# Shaping a minibinder against a putative dithiol-disulfide isomerase

The target is a putative dithiol-disulfide isomerase involved in polyketide biosynthesis, from Pseudomonadaceae. Its binding site combines helices bearing aromatic and aliphatic side chains with loops that offer backbone and polar groups.

The target sequence, possibly one domain of the protein: MKKITVEVWSDFVCPWCWIAKKRLEKAIDALGHEVEIIPRAYRLANGLNPIPFSQALVQKTGSKAQAEVFMKAVQVNASLEGLDYQFDGMRFGDTTAAHQYVKTISDPPLQARFIERLYLAGTTEGKDIFNEQILRDLAREVGVPDLHGLDSAEAAIRSDEAAVNRFGTGIPLFVINGNRHIAGAQDSAVFTKALRAAVEELLSDDDALSATSCSISGCTA

The starting binder, a helical design of 63 residues: SEEEELKNKTLSKLSQAAMMHMNTKEIIEELIEISEYALERVKDEEFRKALKIHIEKLKRKLQ

Modelled complex:
Amino acid sequence: MKKITVEVWSDFVCPWCWIAKKRLEKAIDALGHEVEIIPRAYRLANGLNPIPFSQALVQKTGSKAQAEVFMKAVQVNASLEGLDYQFDGMRFGDTTAAHQYVKTISDPPLQARFIERLYLAGTTEGKDIFNEQILRDLAREVGVPDLHGLDSAEAAIRSDEAAVNRFGTGIPLFVINGNRHIAGAQDSAVFTKALRAAVEELLSDDDALSATSCSISGCTA
Amino acid sequence: SEEEELKNKTLSKLSQAAMMHMNTKEIIEELIEISEYALERVKDEEFRKALKIHIEKLKRKLQ
């Protein structure tokens, strides 16, 4: 039986990405069908030295008052998902090292635990997720073997980013079975509807494949 | 309430766009449409004032 796949493009400095991840996970937990989540990288701030998140948002909006309104919107939505955003400790900057370490983890459950740990560390705990020793310490906490030095993971990061740029949607981005996408931190109902449609399409494909096994030229096992 | 829900949904979409490289013409047009819908229905004057300013910023991005 084919699994449903969901590719997820996200960044650890994207506050809506953690919210969206939780909404997707709730929808998957309720689905009753196996789903493979494939994390993909995107860097909102490639090349930027980390700065306080609120300062970055003031720069993007041009207004401290507007930034505060938008952070309040994040806080309200995060609390609905049981998440505790501590904006005073959050930073906005180049997450290349974090994404590189995620890509070196070959075991999907372990990779998923490390991803969640990175969100918690940077969003709630005020930890410096741009620092390689901190990243190694966080990986050790969740049971990841010693992370080794740099390899060619950055090319994979750029490949992931190119896909987002073709969609033009920004992040978070979710692609289900390679053909259906959801952009942004949509309500859980949007994820539920899309996942259920994907299950039905998969079951229909299995039925069609079984029927095709008995073609005009004969049945094949 | 219905008004609080509409305010929260509107702010959620605007906040996401500001933070996440959502800059296509189609997305900006949708954000204006949603914001104007909320402006016509929300009574909270502080929210309305802030929303008018943001709508003007979105319209300038289209130019």
């Amino acid at each position: 039986m084919k699994k449903i796949t969901v590719e997820v493009w996200s960044d650890f400095v994207c506050p809506w990405c953690w919210i969206a991840k939780k909404r997707l996970e709730k929808a998957i937990d309720a689905l009753g069908h196996e789903v493979e989540i494939i994390p993909r990288a995107y860097r909102l701030a490639n090349g930027l030295n980390p700065i306080p998140f609120s300062q970055a948002l003031v720069q993007k909006t041009g207004s401290k008052a507007q930034a505060e309104v938008f952070m309040k919107a994040v806080q309200v939505n995060a609390s609905l998902e049981g998440l505790d955003y501590q904006f005073d400790g959050m930073r906005f900057g180049d997450t290349t090292a974090a994404h590189q370490y995620v890509k070196t983890i070959s075991d999907p459950p372990l990779q998923a635990r490390f991803i969640e740990r990175l969100y918690l560390a940077g969003t709630t705990e005020g930890k410096d997720i741009f620092n390689e020793q901190i990243l190694r310490d966080l990986a050790r906490e969740v049971g990841v073997p010693d992370l080794h030095g740099l390899d060619s993971a950055e090319a994979a990061i750029r490949s992931d980013e190119a896909a987002v740029n073709r969609f033009g949607t920004g992040i978070p981005l979710f692609v289900i079975n390679g053909n259906r996408h959801i952009a942004g931190a949509q309500d859980s109902a949007v994820f539920t509807k899309a996942l259920r449609a994907a299950v039905e399409e998969l079951l229909s494909d299995d039925d069609a494949l079984s029927a095709t096994s008995c073609s005009i030229s004969g049945c094949t096992a | 309430s219905e008004e609080e829900e509409l305010k929260n949904k509107t702010l959620s979409k605007l906040s996401q766009a500001a933070m996440m490289h959502m800059n296509t013409k189609e997305i900006i047009e949708e954000l204006i449409e949603i914001s104007e819908y909320a402006l016509e229905r929300v009574k909270d004057e502080e929210f309305r004032k802030a929303l008018k300013i943001h709508i003007e910023k979105l319209k300038r991005k289209l130019q």

All structures and binding outcomes here come from computation, and none has been measured. Each variant is made from the best design so far, called the template, and compared with it.

## 1. Ser15 to Thr

Would the variant with binder Ser15 changed to Thr be preferred over the template for engaging the target? No, the template is predicted to bind better.

Ser15, in helix 1, lies against target Trp16 and Phe70, hydrogen bonding to the former and to the backbone of the latter. The variant cannot be placed reliably. Threonine keeps a hydroxyl, so its extra methyl group may be the difficulty.

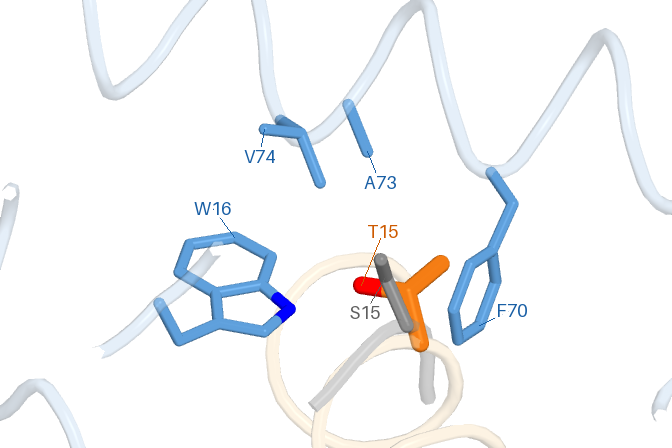
Binder Ser15 to Thr, with the old side chain gray, the new one orange, and target Trp16, Phe70, Ala73 and Val74 blue. These views use one predicted model apiece and draw its polar contacts as dashes; the text goes by what most predictions agree on, which may be fewer bonds.

## 2. Ser15 to Tyr

True or false: changing Ser15 to Tyr makes the binder weaker? True, its predicted binding is far weaker.

Again there is no dependable model of the complex. Serine fits between target Trp16 and Phe70, and a phenol ring probably needs much more room than they allow. Ser15 stays.

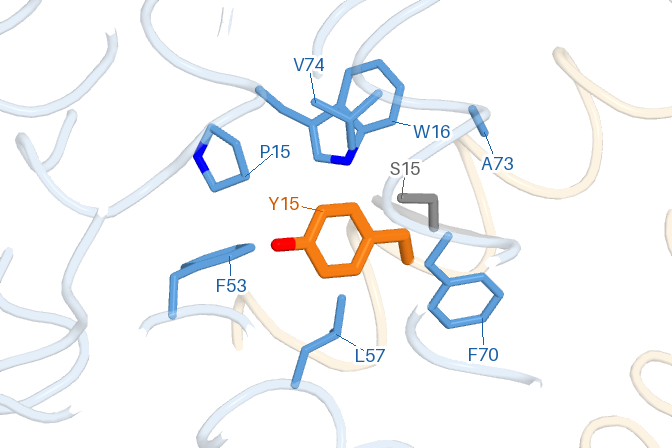
Binder Ser15 to Tyr, among target residues including Trp16, Phe53 and Phe70.

## 3. Ile27 to Gln

Can you work out how changing Ile27 to Gln affects recognition of the target? Predicted recognition improves greatly.

Ile27, in helix 2, only grazes target Gly168, whereas glutamine hydrogen bonds to target Thr169. Binder Ser12 gains a hydrogen bond to target Asn77, and binder Met22 meets target Gly168. Binder Met20 gains target Gly170, giving up Cys14, Trp16 and a backbone bond to Ile171. A polar side chain seems to suit this target loop, though the wider rearrangement may also matter. Gln27 joins the template.

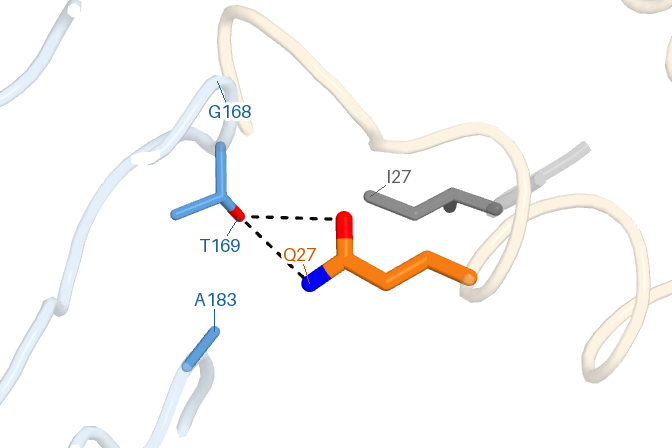
Binder Ile27 to Gln, with target Gly168, Thr169 and Ala183.

## 4. His21 to Phe

Is complex formation favoured or disfavoured by changing His21 to Phe? Strongly disfavoured, the prediction says.

His21, in the binder's loop, hydrogen bonds to target Tyr42 and rests against Tyr42 and Gly170. Phenylalanine has no polar side-chain atoms and touches target Leu44 instead. Hydrogen bonds from the binder's Met22 backbone to target Gly170, and from binder Gln27 to target Thr169, also disappear. A polar residue here may help hold the whole loop in place.

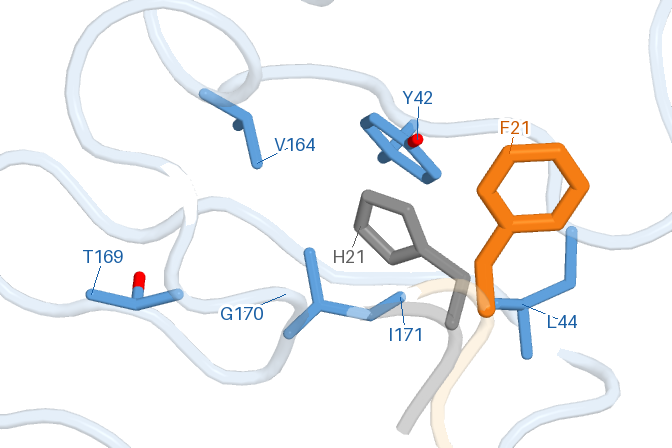
Binder His21 to Phe, near target Tyr42, Leu44 and Gly170.

## 5. Leu11 to Arg, Lys13 to Arg and His21 to Phe

How do Leu11 to Arg, Lys13 to Arg and His21 to Phe together change binding? They severely erode predicted binding.

In the template, Leu11 touches target Val69, Lys13 hydrogen bonds to target Gln186, and His21 bonds to target Tyr42. The variant yields no trustworthy arrangement to compare. Phe21 is damaging alone and could account for the loss, so the arginines cannot be judged.

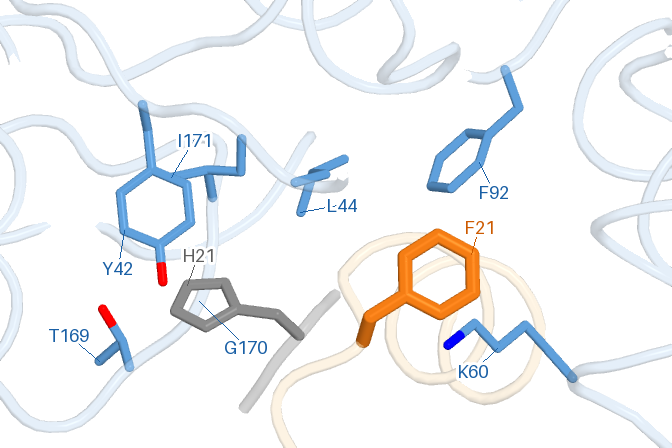
Binder His21 to Phe within the triple variant, near target Tyr42, Leu44 and Lys60.

## 6. Leu14 to Ile, Ala18 to Asp and Thr24 to Gly

Would a variant combining Leu14 to Ile, Ala18 to Asp and Thr24 to Gly be preferred over the template? No, the template is expected to bind far better.

Binder Leu14 and Ala18 both lean on target Phe70, while binder Thr24 meets target Thr169. The variant's placement is too uncertain to read. A charge beside an aromatic ring, altered branching and a looser loop are all plausible costs, but they cannot be separated here.

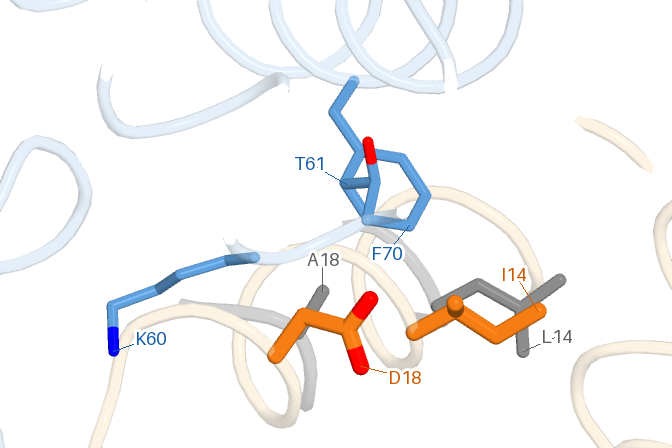
Binder Ala18 to Asp and Leu14 to Ile, with target Lys60, Thr61 and Phe70.

## 7. Met19 to Phe

True or false: changing Met19 to Phe weakens binding? True, the modelled binding is weaker.

Met19, in helix 1, reaches into a hydrophobic pocket of target Pro15, Trp16, Phe53, Leu57, Phe70 and Val74. Phenylalanine loses Phe70 and Val74 and picks up Lys60. Binder Met22 gains contact with target Asn165, but binder Ser12 loses its bond to target Asn77. A rigid ring probably follows the pocket less well than flexible methionine.

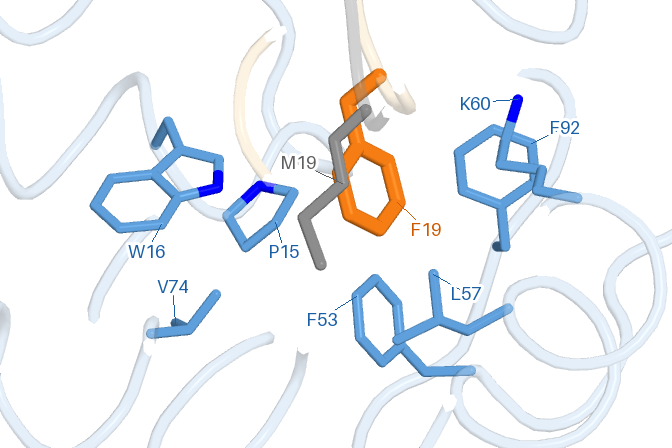
Binder Met19 to Phe, near target Trp16, Phe53, Leu57 and Lys60.

## 8. Met19 to Phe, Met22 to Arg and His54 to Ile

What happens to recognition when Met19 to Phe, Met22 to Arg and His54 to Ile come together? Computed recognition suffers.

Phe19 again misses target Phe70 and Val74. Arg22 preserves methionine's contacts with target Gly168, Thr169 and Gly170. In helix 3, Ile54 keeps histidine's contact with target Phe70 but drops Gln66. Phe19 may be enough to explain the decline, leaving the other mutations' effects unresolved.

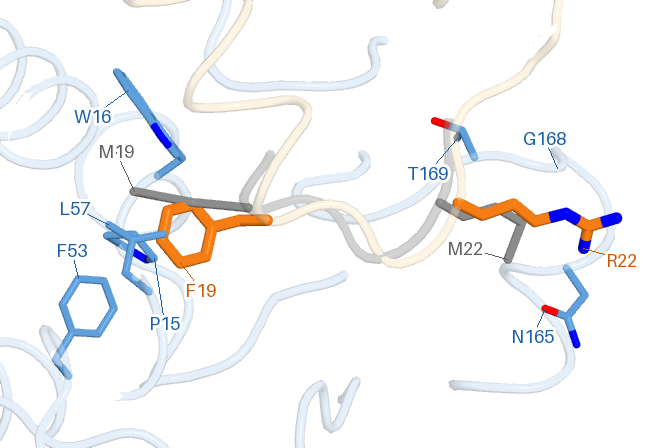
Binder Met19 to Phe and Met22 to Arg, with target Trp16, Phe53, Asn165 and Gly168.

## 9. Thr24 to Ser

Is complex formation favoured or disfavoured by changing Thr24 to Ser? Neither; predicted formation is about the same.

This loop position trades packing against target Thr169 for a backbone hydrogen bond with target Gly168. Binder Gln27 now touches Thr169 without bonding to it, and binder Ser12 loses its bond to target Asn77. Those bonds are apparently dispensable or compensated. The template keeps Thr24.

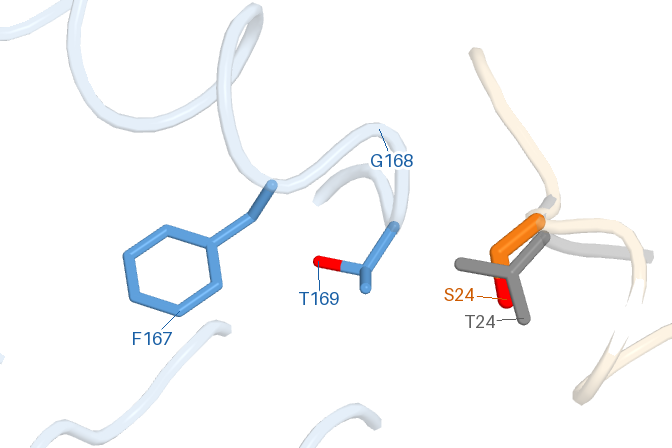
Binder Thr24 to Ser, beside target Phe167, Gly168 and Thr169.

## 10. Thr24 to Leu

Briefly, how does changing Thr24 to Leu alter binding? It sharply erodes modelled binding.

Threonine rests on target Thr169, but leucine finds no lasting partner. Binder Met22 loses its contact with target Gly168 and its backbone bond to Gly170, and binder Gln27 loses its bond to Thr169. Since serine is tolerated, the likely problem is a bulky nonpolar group unsettling the meeting of the two loops.

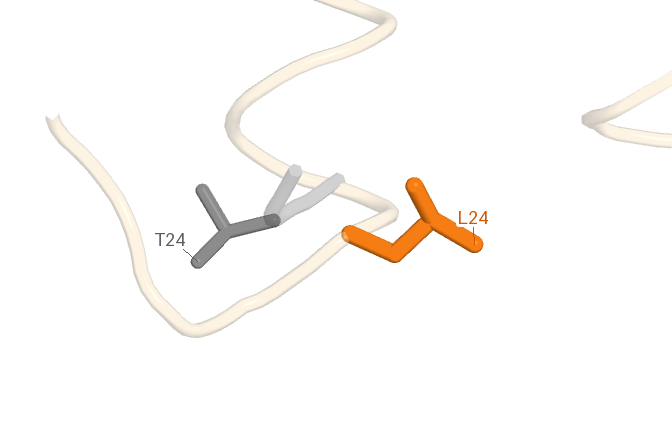
Binder Thr24 to Leu, with the old binder superimposed on the new pose and no target residue near enough to draw.

## 11. Met19 to Leu

Would the Met19 to Leu variant engage the target better than the template? No, it is predicted to bind far worse.

Leucine retains target Pro15, Trp16 and Leu57 but loses Phe53, Phe70 and Val74, and binder His54 also parts from Phe70. Hydrophobicity alone seems insufficient: taken with the phenylalanine result, this suggests that the pocket suits a long, unbranched chain.

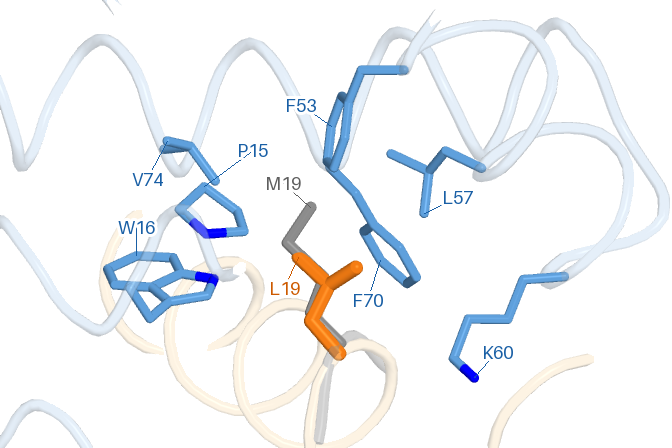
Binder Met19 to Leu, among target Trp16, Phe53, Leu57, Phe70 and Val74.

## 12. Met22 to Arg

True or false: Met22 to Arg, on its own, makes a weaker binder? False, it is predicted to make a stronger one.

Arginine keeps the packing against target Gly168 and Thr169 and the backbone bond to Gly170, while adding a hydrogen bond to target Asn165. The backbone of binder Met20 also bonds to target Lys60. Arginine's long stem plausibly stands in for methionine while its tip reaches a polar partner. Arg22 is carried forward.

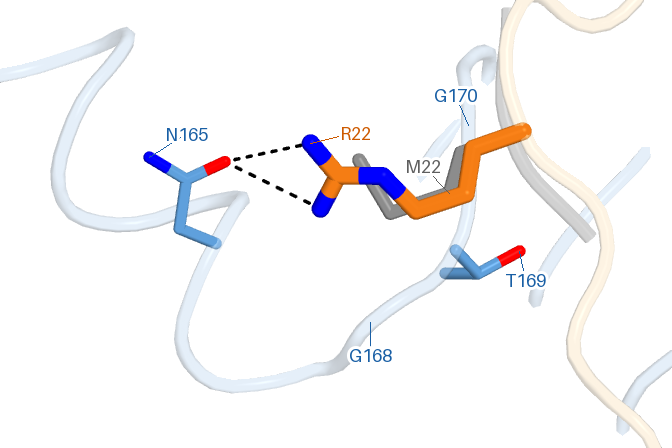
Binder Met22 to Arg, with target Asn165, Gly168, Thr169 and Gly170.

## 13. His21 to Asp

How would you expect His21 to Asp to affect recognition of the target? Recognition improves in the model.

Like histidine in this template, aspartate hydrogen bonds to target Tyr42 and touches Tyr42 and Leu44, so its own contacts do not explain the gain. Nearby, binder Arg22 adds a bond to Tyr42 and packing against target Asn165, while binder Met20 gains target Ile171 and loses its bond to Lys60. The smaller polar residue may let its neighbours settle better. Asp21 enters the template.

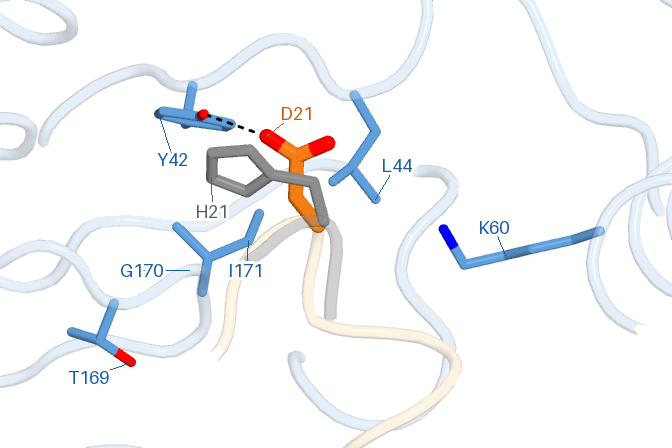
Binder His21 to Asp, near target Tyr42, Leu44 and Lys60.

## 14. Asn8 to Phe, Ala50 to Met and His54 to Ile

Is complex formation favoured or disfavoured by combining Asn8 to Phe, Ala50 to Met and His54 to Ile? Favoured, according to the prediction.

Neither Asn8 nor Ala50 has a consistent target contact. Phe8 now reaches target Val76 and Asn77, and Met50, in helix 3, covers target Ala65, Gln66 and Val69. Ile54 gives up histidine's hydrogen bond to target Gln66 but still touches Gln66 and Phe70. Broader nonpolar coverage probably helps, although no single mutation can claim the credit. All three are kept.

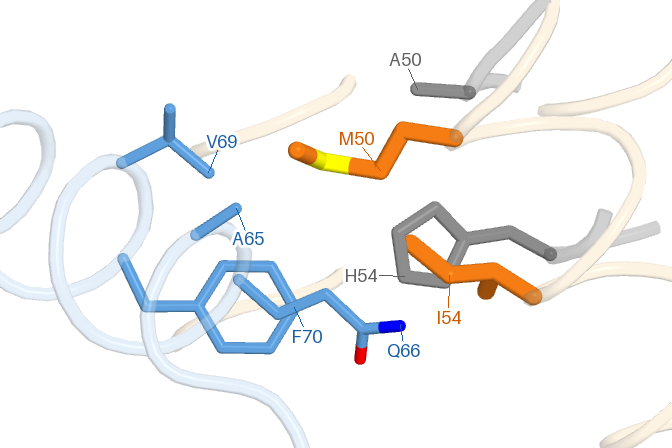
Binder His54 to Ile and Ala50 to Met, with target Ala65, Gln66, Val69 and Phe70.

## 15. Phe8 to Glu

In short, what does Phe8 to Glu do to binding? It leaves predicted binding much as it is.

Glutamate, in helix 1, lacks the ring's contacts with target Val76 and Asn77. Binder Ser12 loses its bond to Asn77, and binder Met20 loses target Ala183 and a backbone bond to Ile171. Meanwhile, the backbones of binder Ala18 and Met20 bond to target Lys60. Either these changes balance or Phe8 contributes little. The template retains Phe8.

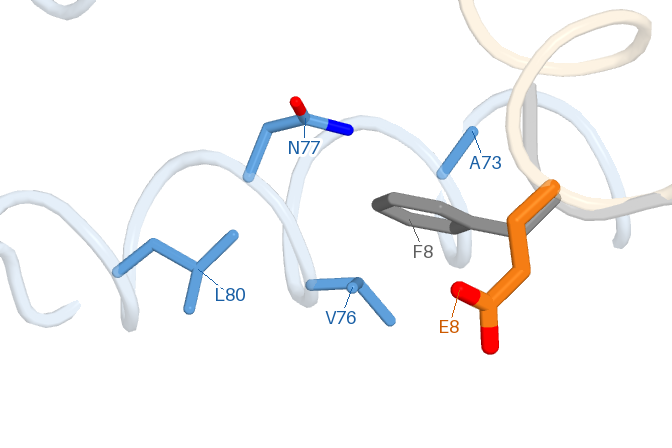
Binder Phe8 to Glu, beside target Ala73, Val76, Asn77 and Leu80.

## 16. Leu11 to Ile

Would the Leu11 to Ile variant be preferred over the template? No; neither is predicted to bind appreciably better.

Leucine, in helix 1, touches target Val69, and isoleucine touches both Val69 and Phe70. These similarly sized hydrophobic residues appear interchangeable here, despite the added contact. Leu11 stays.

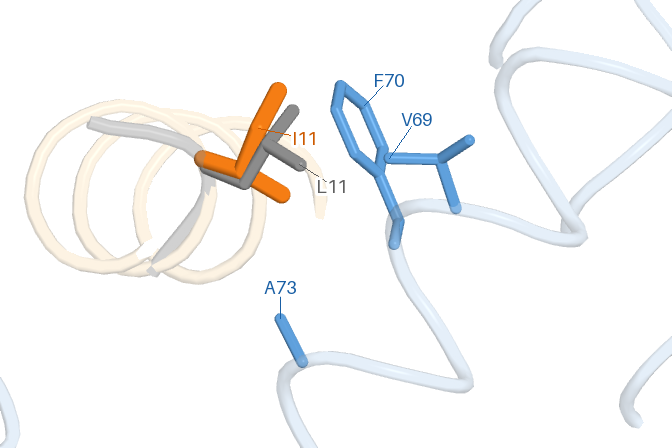
Binder Leu11 to Ile, with target Val69, Phe70 and Ala73.

## What this target wants

The best design is variant 14, predicted to bind far better than the start, with a confidently modelled interface. It carries Asn8 to Phe, His21 to Asp, Met22 to Arg, Ile27 to Gln, Ala50 to Met and His54 to Ile.

Its sequence: SEEEELKFKTLSKLSQAAMMDRNTKEQIEELIEISEYALERVKDEEFRKMLKIIIEKLKRKLQ

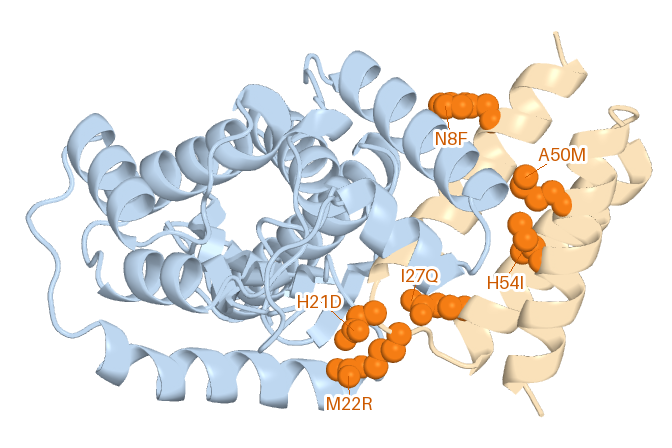
The whole final complex, with the target pale blue, the binder pale orange, and side chains that differ from the start as orange spheres.

Against the target's helices, the predictions favour closely fitted packing. Binder position 15 does best with a small serine beside target Trp16 and Phe70, and position 19 with flexible methionine in the hydrophobic pocket. Binder Leu14 and Ala18 also line Phe70. Met50 and Ile54 extend this face of the binder, though they are favoured only as part of a group. Position 11 accepts leucine or isoleucine, and position 8 phenylalanine or glutamate.

Against the target's loops, the predictions favour polar partners: binder Asp21 for target Tyr42, binder Arg22 for target Asn165 and Tyr42, and binder Gln27 beside target Thr169, with a small hydroxyl-bearing residue at binder position 24. They disfavour added bulk at binder position 15, phenylalanine or leucine at 19, phenylalanine at 21 and leucine at 24.